# Reading a minibinder's interface with Gll1955

A lone tryptophan marks this binding site on the Gll1955 protein, alongside a short loop and a helix bearing both hydrophobic and charged side chains. All structures and binding effects here are computed rather than measured, so they may be mistaken.

Target sequence: MNAPPYSLAAKELANAEALQELIISLLVESLEEEQIDPEDIDLRQPLGSYGLSSVQALVLLGKLEKQVGFALSPTVLWNYPTIQALAGWLVEEIEAAAHRQEI

Starting minibinder, 91 residues: SPADAEERRRRIRELLAAIEALAPEIKALLRRSGQPNPIIQGIIDDIEEFLRIVEGKGDDDLDEEVEETAERVLELLISILDIVIKAARRQ

The binder meets the target with its second and third helices. Each mutant is made from the incumbent, the best design so far, and compared with it. Residues belong to the binder unless assigned to the target.

## Met68 and Asp79

Q: Do methionine in place of Glu68 and aspartate in place of Ser79 make this binder stickier to the target?

A: No, it is predicted to be far less sticky. In helix 3, Glu68 forms a salt bridge with target Lys66, while Ser79 grazes target Pro74 and Thr75. The mutant cannot be placed reliably on the target. Losing the charge pair could be responsible, as could adding a charge beside the loop.

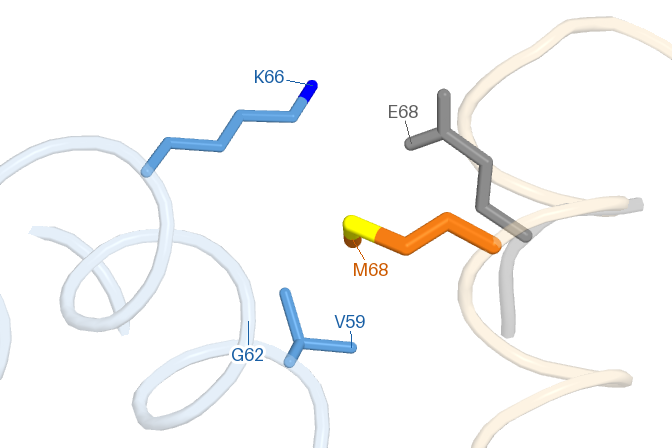
Methionine in place of Glu68 near target Val59, Gly62 and Lys66, with the old side chain gray, the new one orange and target residues blue. Here and below, any dashes link polar atoms that lie close in one sampled model; the discussion ignores those that don't recur across predictions.

## Trp50 and Gln75

Q: Do tryptophan in place of Phe50 and glutamine in place of Glu75 give better affinity than the incumbent has?

A: Yes, better predicted affinity, and both carry forward. In helix 2, Trp50 rests against target Val55, as phenylalanine does. Gln75 loosens the contact Glu75 makes with target Pro74, and Asp46 gains one with target Ser53. The broader ring may cover the valine better, but neither mutation is tested alone.

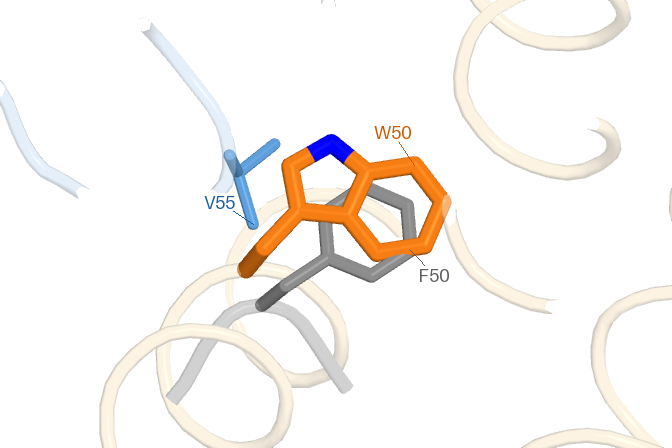
Tryptophan in place of Phe50, beside target Val55.

## Val43, Phe46, Ser68 and Leu83

Q: How does the binder fare with valine in place of Ile43, phenylalanine in place of Asp46, serine in place of Glu68 and leucine in place of Ile83?

A: It is predicted to fare far worse. In the incumbent, both isoleucines touch target Trp78, Asp46 hydrogen-bonds to target Ser54, and Glu68 pairs with target Lys66. No dependable complex emerges for the mutant, plausibly because phenylalanine cannot make those hydrogen bonds and serine lacks the charge.

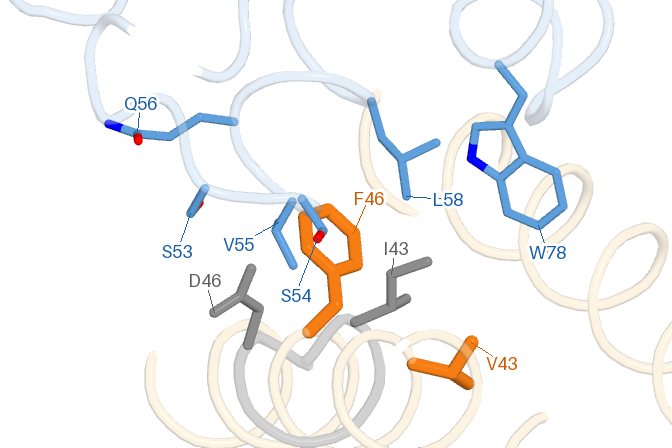
Phenylalanine in place of Asp46 and valine in place of Ile43, laid onto the incumbent's pose near target Ser53, Ser54 and Trp78.

## Ala79

Q: What happens to predicted affinity with alanine in place of Ser79?

A: It rises, making this the new incumbent. Serine brushes target Pro74 and Thr75, and alanine only Thr75, so contacts do not explain the gain. Alanine's preference for helices may steady helix 3.

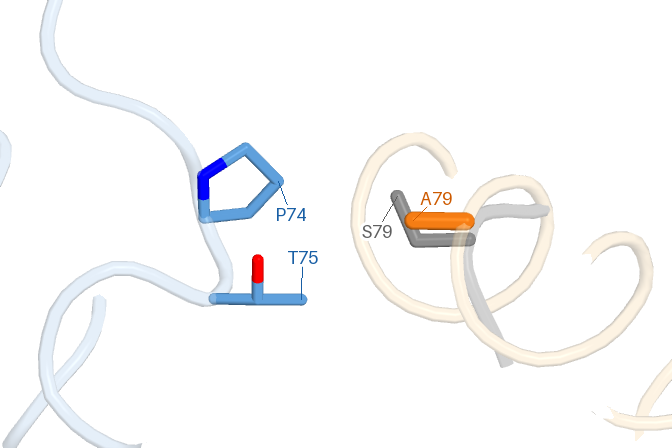
Alanine in place of Ser79, beside target Pro74 and Thr75.

## Gln42 and Ala73

Q: Should I expect glutamine in place of Gly42 and alanine in place of Val73 to leave binding intact, or change it?

A: Expect a change for the worse. Position 42, in helix 2, skims target Ser54 either way. In helix 3, Val73 sits against target Val55, whereas Ala73 only just reaches target Leu58, and Thr69 loses its contact with target Val59. Thinner packing may hurt in this combination, though neither mutation can be singled out.

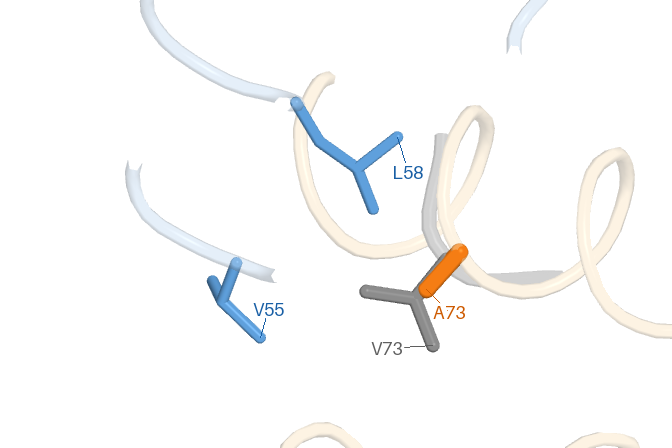
Alanine in place of Val73, near target Val55 and Leu58.

## Ile73

Q: Does isoleucine in place of Val73 make this binder stickier?

A: No, it is modelled as about equally sticky, so valine stays. Isoleucine keeps the contact with target Val55 and adds target Leu58, but that extra hydrophobic contact brings no evident benefit.

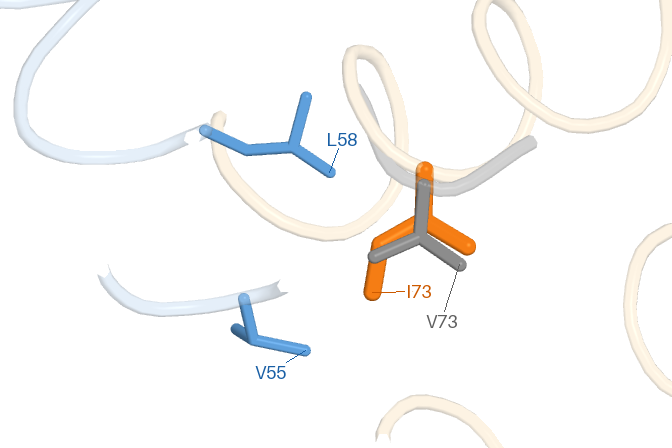
Isoleucine in place of Val73, near target Val55 and Leu58.

## Asp65, Ser73, Thr76 and Val80

Q: Do aspartate in place of Glu65, serine in place of Val73, threonine in place of Leu76 and valine in place of Ile80 give better affinity?

A: No, much poorer predicted affinity. Along the incumbent's helix 3, Glu65 grazes target Val59, Val73 meets target Val55, Leu76 lies against target Leu58 and Pro74, and Ile80 meets target Trp78. The mutant's placement is uncertain. Shrinking all four side chains while making two polar probably erodes this hydrophobic face.

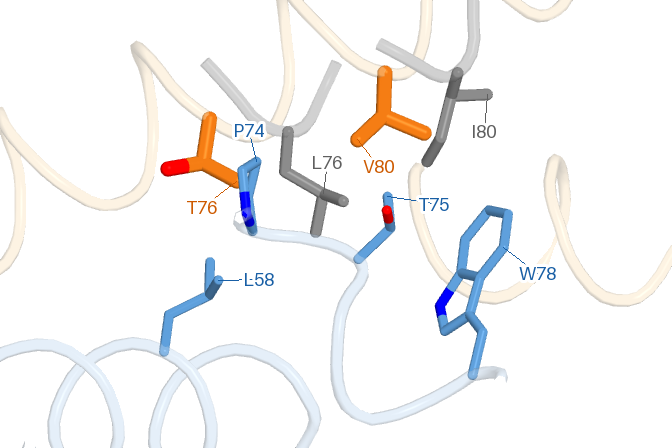
Threonine in place of Leu76 and valine in place of Ile80, laid onto the incumbent's pose near target Leu58, Pro74 and Trp78.

## Phe76

Q: How does the mutant with phenylalanine in place of Leu76 fare against the incumbent?

A: It fares far worse in the prediction. Leucine fits against target Leu58 and Pro74, while the mutant finds no convincing bound arrangement. Both side chains are hydrophobic, which suggests that the rigid ring is too large or poorly shaped for this spot.

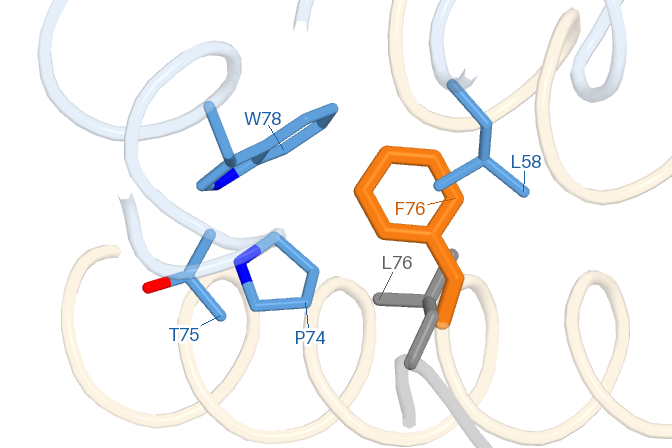
Phenylalanine in place of Leu76, among target Leu58, Pro74, Thr75 and Trp78.

## Gln42, Ile66, Val80 and Lys83

Q: How does predicted affinity respond to glutamine in place of Gly42, isoleucine in place of Val66, valine in place of Ile80 and lysine in place of Ile83?

A: It rises, and all four mutations join the incumbent. Val80 and Lys83 retain the isoleucines' contact with target Trp78, lysine presumably through its hydrocarbon stem, and Leu76 now reaches that residue too. Position 42 still skims target Ser54, Ile43 eases off that serine, and position 66 stays clear of the target. A better fit around the tryptophan may explain the gain, but the credit belongs to the set.

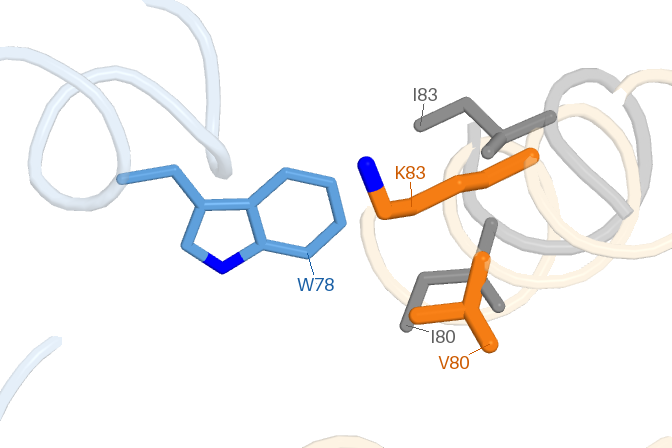
Valine in place of Ile80 and lysine in place of Ile83, beside target Trp78.

## Pro46 and Gln72

Q: Should I expect proline in place of Asp46 and glutamine in place of Arg72 to preserve binding, or change it?

A: Expect a large change for the worse. Pro46 loses aspartate's hydrogen bonds to target Ser54 and may distort helix 2, although the Ile43 backbone picks up a bond to that serine. From helix 3, Arg72 forms a salt bridge with target Glu65, hydrogen-bonds to the backbone of target Leu58 and Leu72, and lies along target Leu58, Leu61 and Gly62. The shorter, neutral glutamine keeps only the Leu58 interactions. Either loss could be costly.

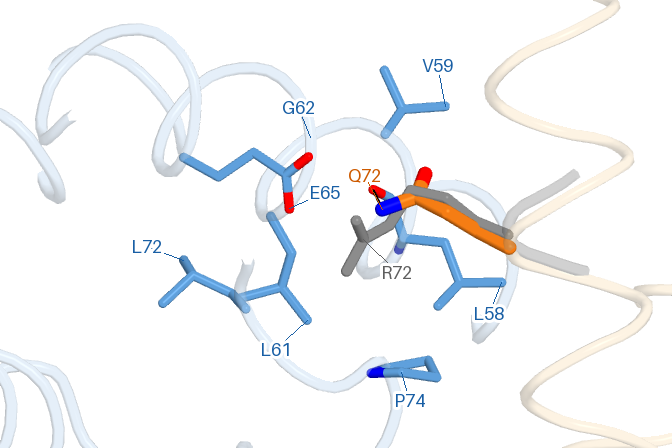
Glutamine in place of Arg72, near target Leu58, Glu65 and Leu72.

## Ala42, Gly46, Glu72 and Leu79

Q: Do alanine in place of Gln42, glycine in place of Asp46, glutamate in place of Arg72 and leucine in place of Ala79 make this binder stickier?

A: No, it is predicted to be much less sticky, and its position on the target is unresolved. Gln42 and Ala79 have only glancing contacts to lose. Likelier causes are that glycine drops the side chain bonding to target Ser54, and that glutamate would face a like charge in target Glu65.

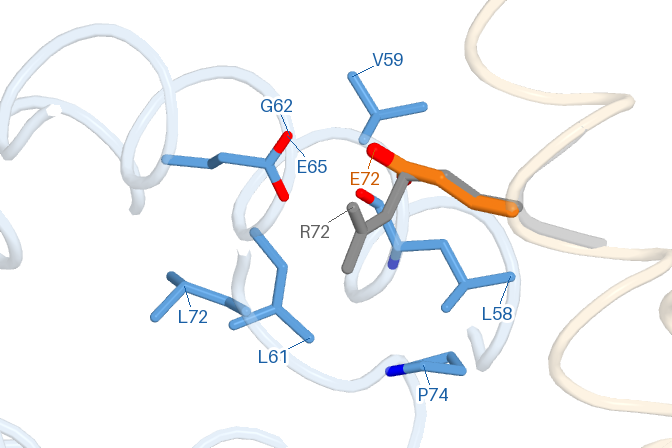
Glutamate in place of Arg72, laid onto the incumbent's pose near target Leu58, Glu65 and Leu72.

## Asn43 and His72

Q: Do asparagine in place of Ile43 and histidine in place of Arg72 give better affinity than the incumbent has?

A: No, far poorer computed affinity. Asn43 trades light contact with target Ser54 and Trp78 for a hydrogen bond to the serine. His72 touches target Leu58 and hydrogen-bonds to target Glu65, but the salt bridge and backbone bonds disappear. Histidine, shorter and mostly uncharged, seems a poor substitute, though Asn43 may contribute.

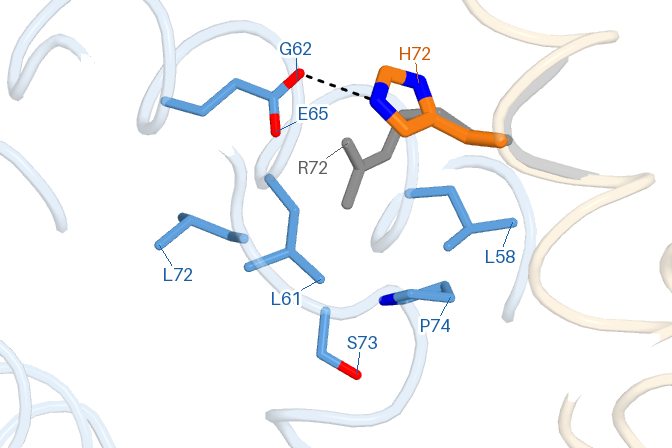
Histidine in place of Arg72, near target Leu58, Glu65 and Leu72.

## Asn19 and Ser63

Q: How does the binder fare with asparagine in place of Ile19 and serine in place of Asp63?

A: It is predicted to fare about equally, and the incumbent stays. Position 19 lies in helix 1 and position 63 in a loop, and neither steadily touches the target before or after.

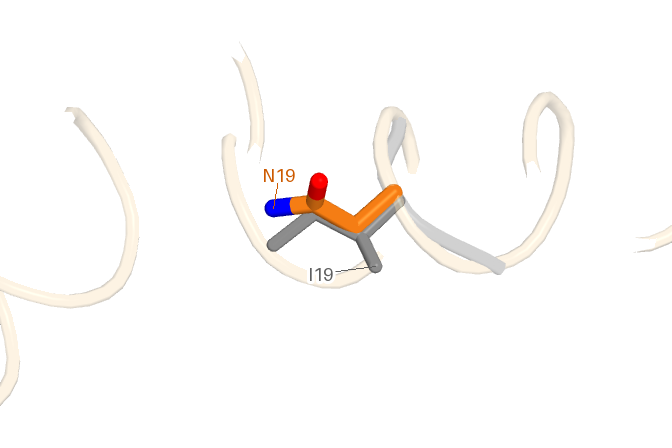
Asparagine in place of Ile19, with no target residue close enough to draw.

## Leu67 and Ala90

Q: What happens to predicted affinity with leucine in place of Glu67 and alanine in place of Arg90?

A: It holds steady, and neither mutation is kept. Both positions lie in helix 3 but lack lasting target contacts in either design, which may be why their charges are dispensable.

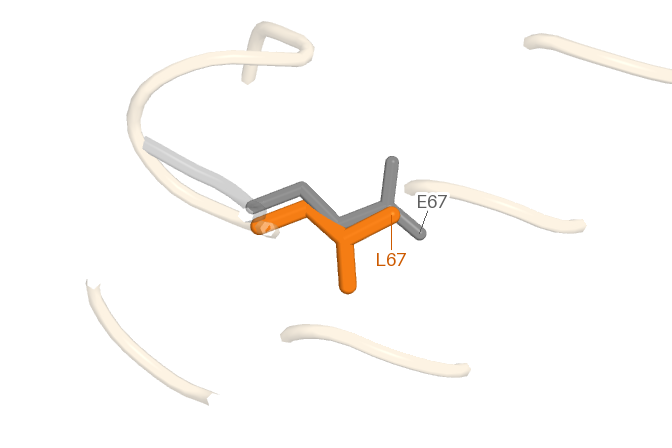
Leucine in place of Glu67, with no target residue near enough to show.

## Val16, Asn24, Lys32 and Ala73

Q: Should I expect valine in place of Leu16, asparagine in place of Pro24, lysine in place of Arg32 and alanine in place of Val73 to leave binding intact, or change it?

A: Expect it to stay about intact, leaving the incumbent unchanged. The first three positions, in helix 1, remain outside the interface. Val73 sits against target Val55 and Leu58, while Ala73 merely brushes the leucine. Alanine is tolerated here, so the earlier Ala73 mutant's setback probably depends on the surrounding sequence.

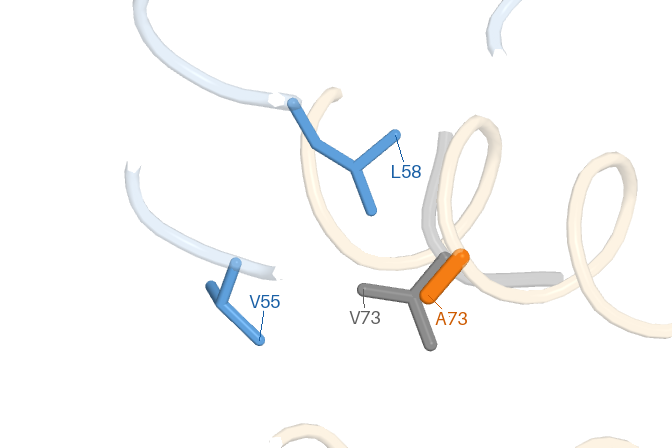
Alanine in place of Val73, beside target Val55 and Leu58.

## Tyr72

Q: Does tyrosine in place of Arg72 make this binder stickier?

A: No, it is modelled as far less sticky. Tyrosine lies against target Leu58, Gly62 and Glu65 and hydrogen-bonds to the glutamate, but lacks arginine's salt bridge and its bonds to the backbone of target Leu58 and Leu72. This single mutation suggests that filling the space cannot replace arginine's charge and multiple hydrogen-bond donors.

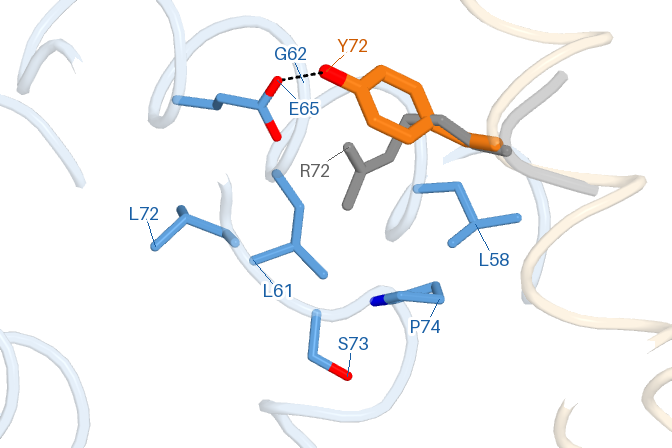
Tyrosine in place of Arg72, near target Leu58, Gly62, Glu65 and Leu72.

## The final design and what the target wants

The best design is the mutant that introduces Gln42, Ile66, Val80 and Lys83 while inheriting Trp50, Gln75 and Ala79. It is predicted to bind far better than the start, with a confidently modelled interface.

Final sequence: SPADAEERRRRIRELLAAIEALAPEIKALLRRSGQPNPIIQQIIDDIEEWLRIVEGKGDDDLDEEIEETAERVLQLLIAVLDKVIKAARRQ

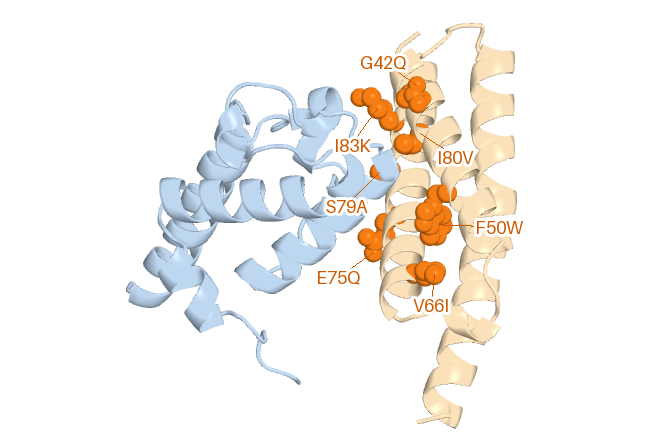
The whole final complex, with the target pale blue, the binder pale orange and side chains that differ from the start as orange spheres.

The predictions favor a hydrophobic face held by polar anchors. The clearest anchor is Arg72, which engages target Glu65 and the nearby backbone. Asp46, bonding to target Ser54, and Glu68, pairing with target Lys66, also look worth keeping acidic, although they are only mutated alongside other residues.

On the hydrophobic face, they favor Leu76 against target Leu58 and Trp78, an aromatic residue at 50 over target Val55, and Val80 and Lys83 around target Trp78, with Thr69 meeting target Val59. Alanine is preferred to serine at 79, while position 73 accepts valine, isoleucine and, in some company, alanine. The predictions argue against replacing Arg72, stripping the acidic anchors, putting a bulky ring at 76, or making the hydrophobic face of helix 3 smaller and more polar.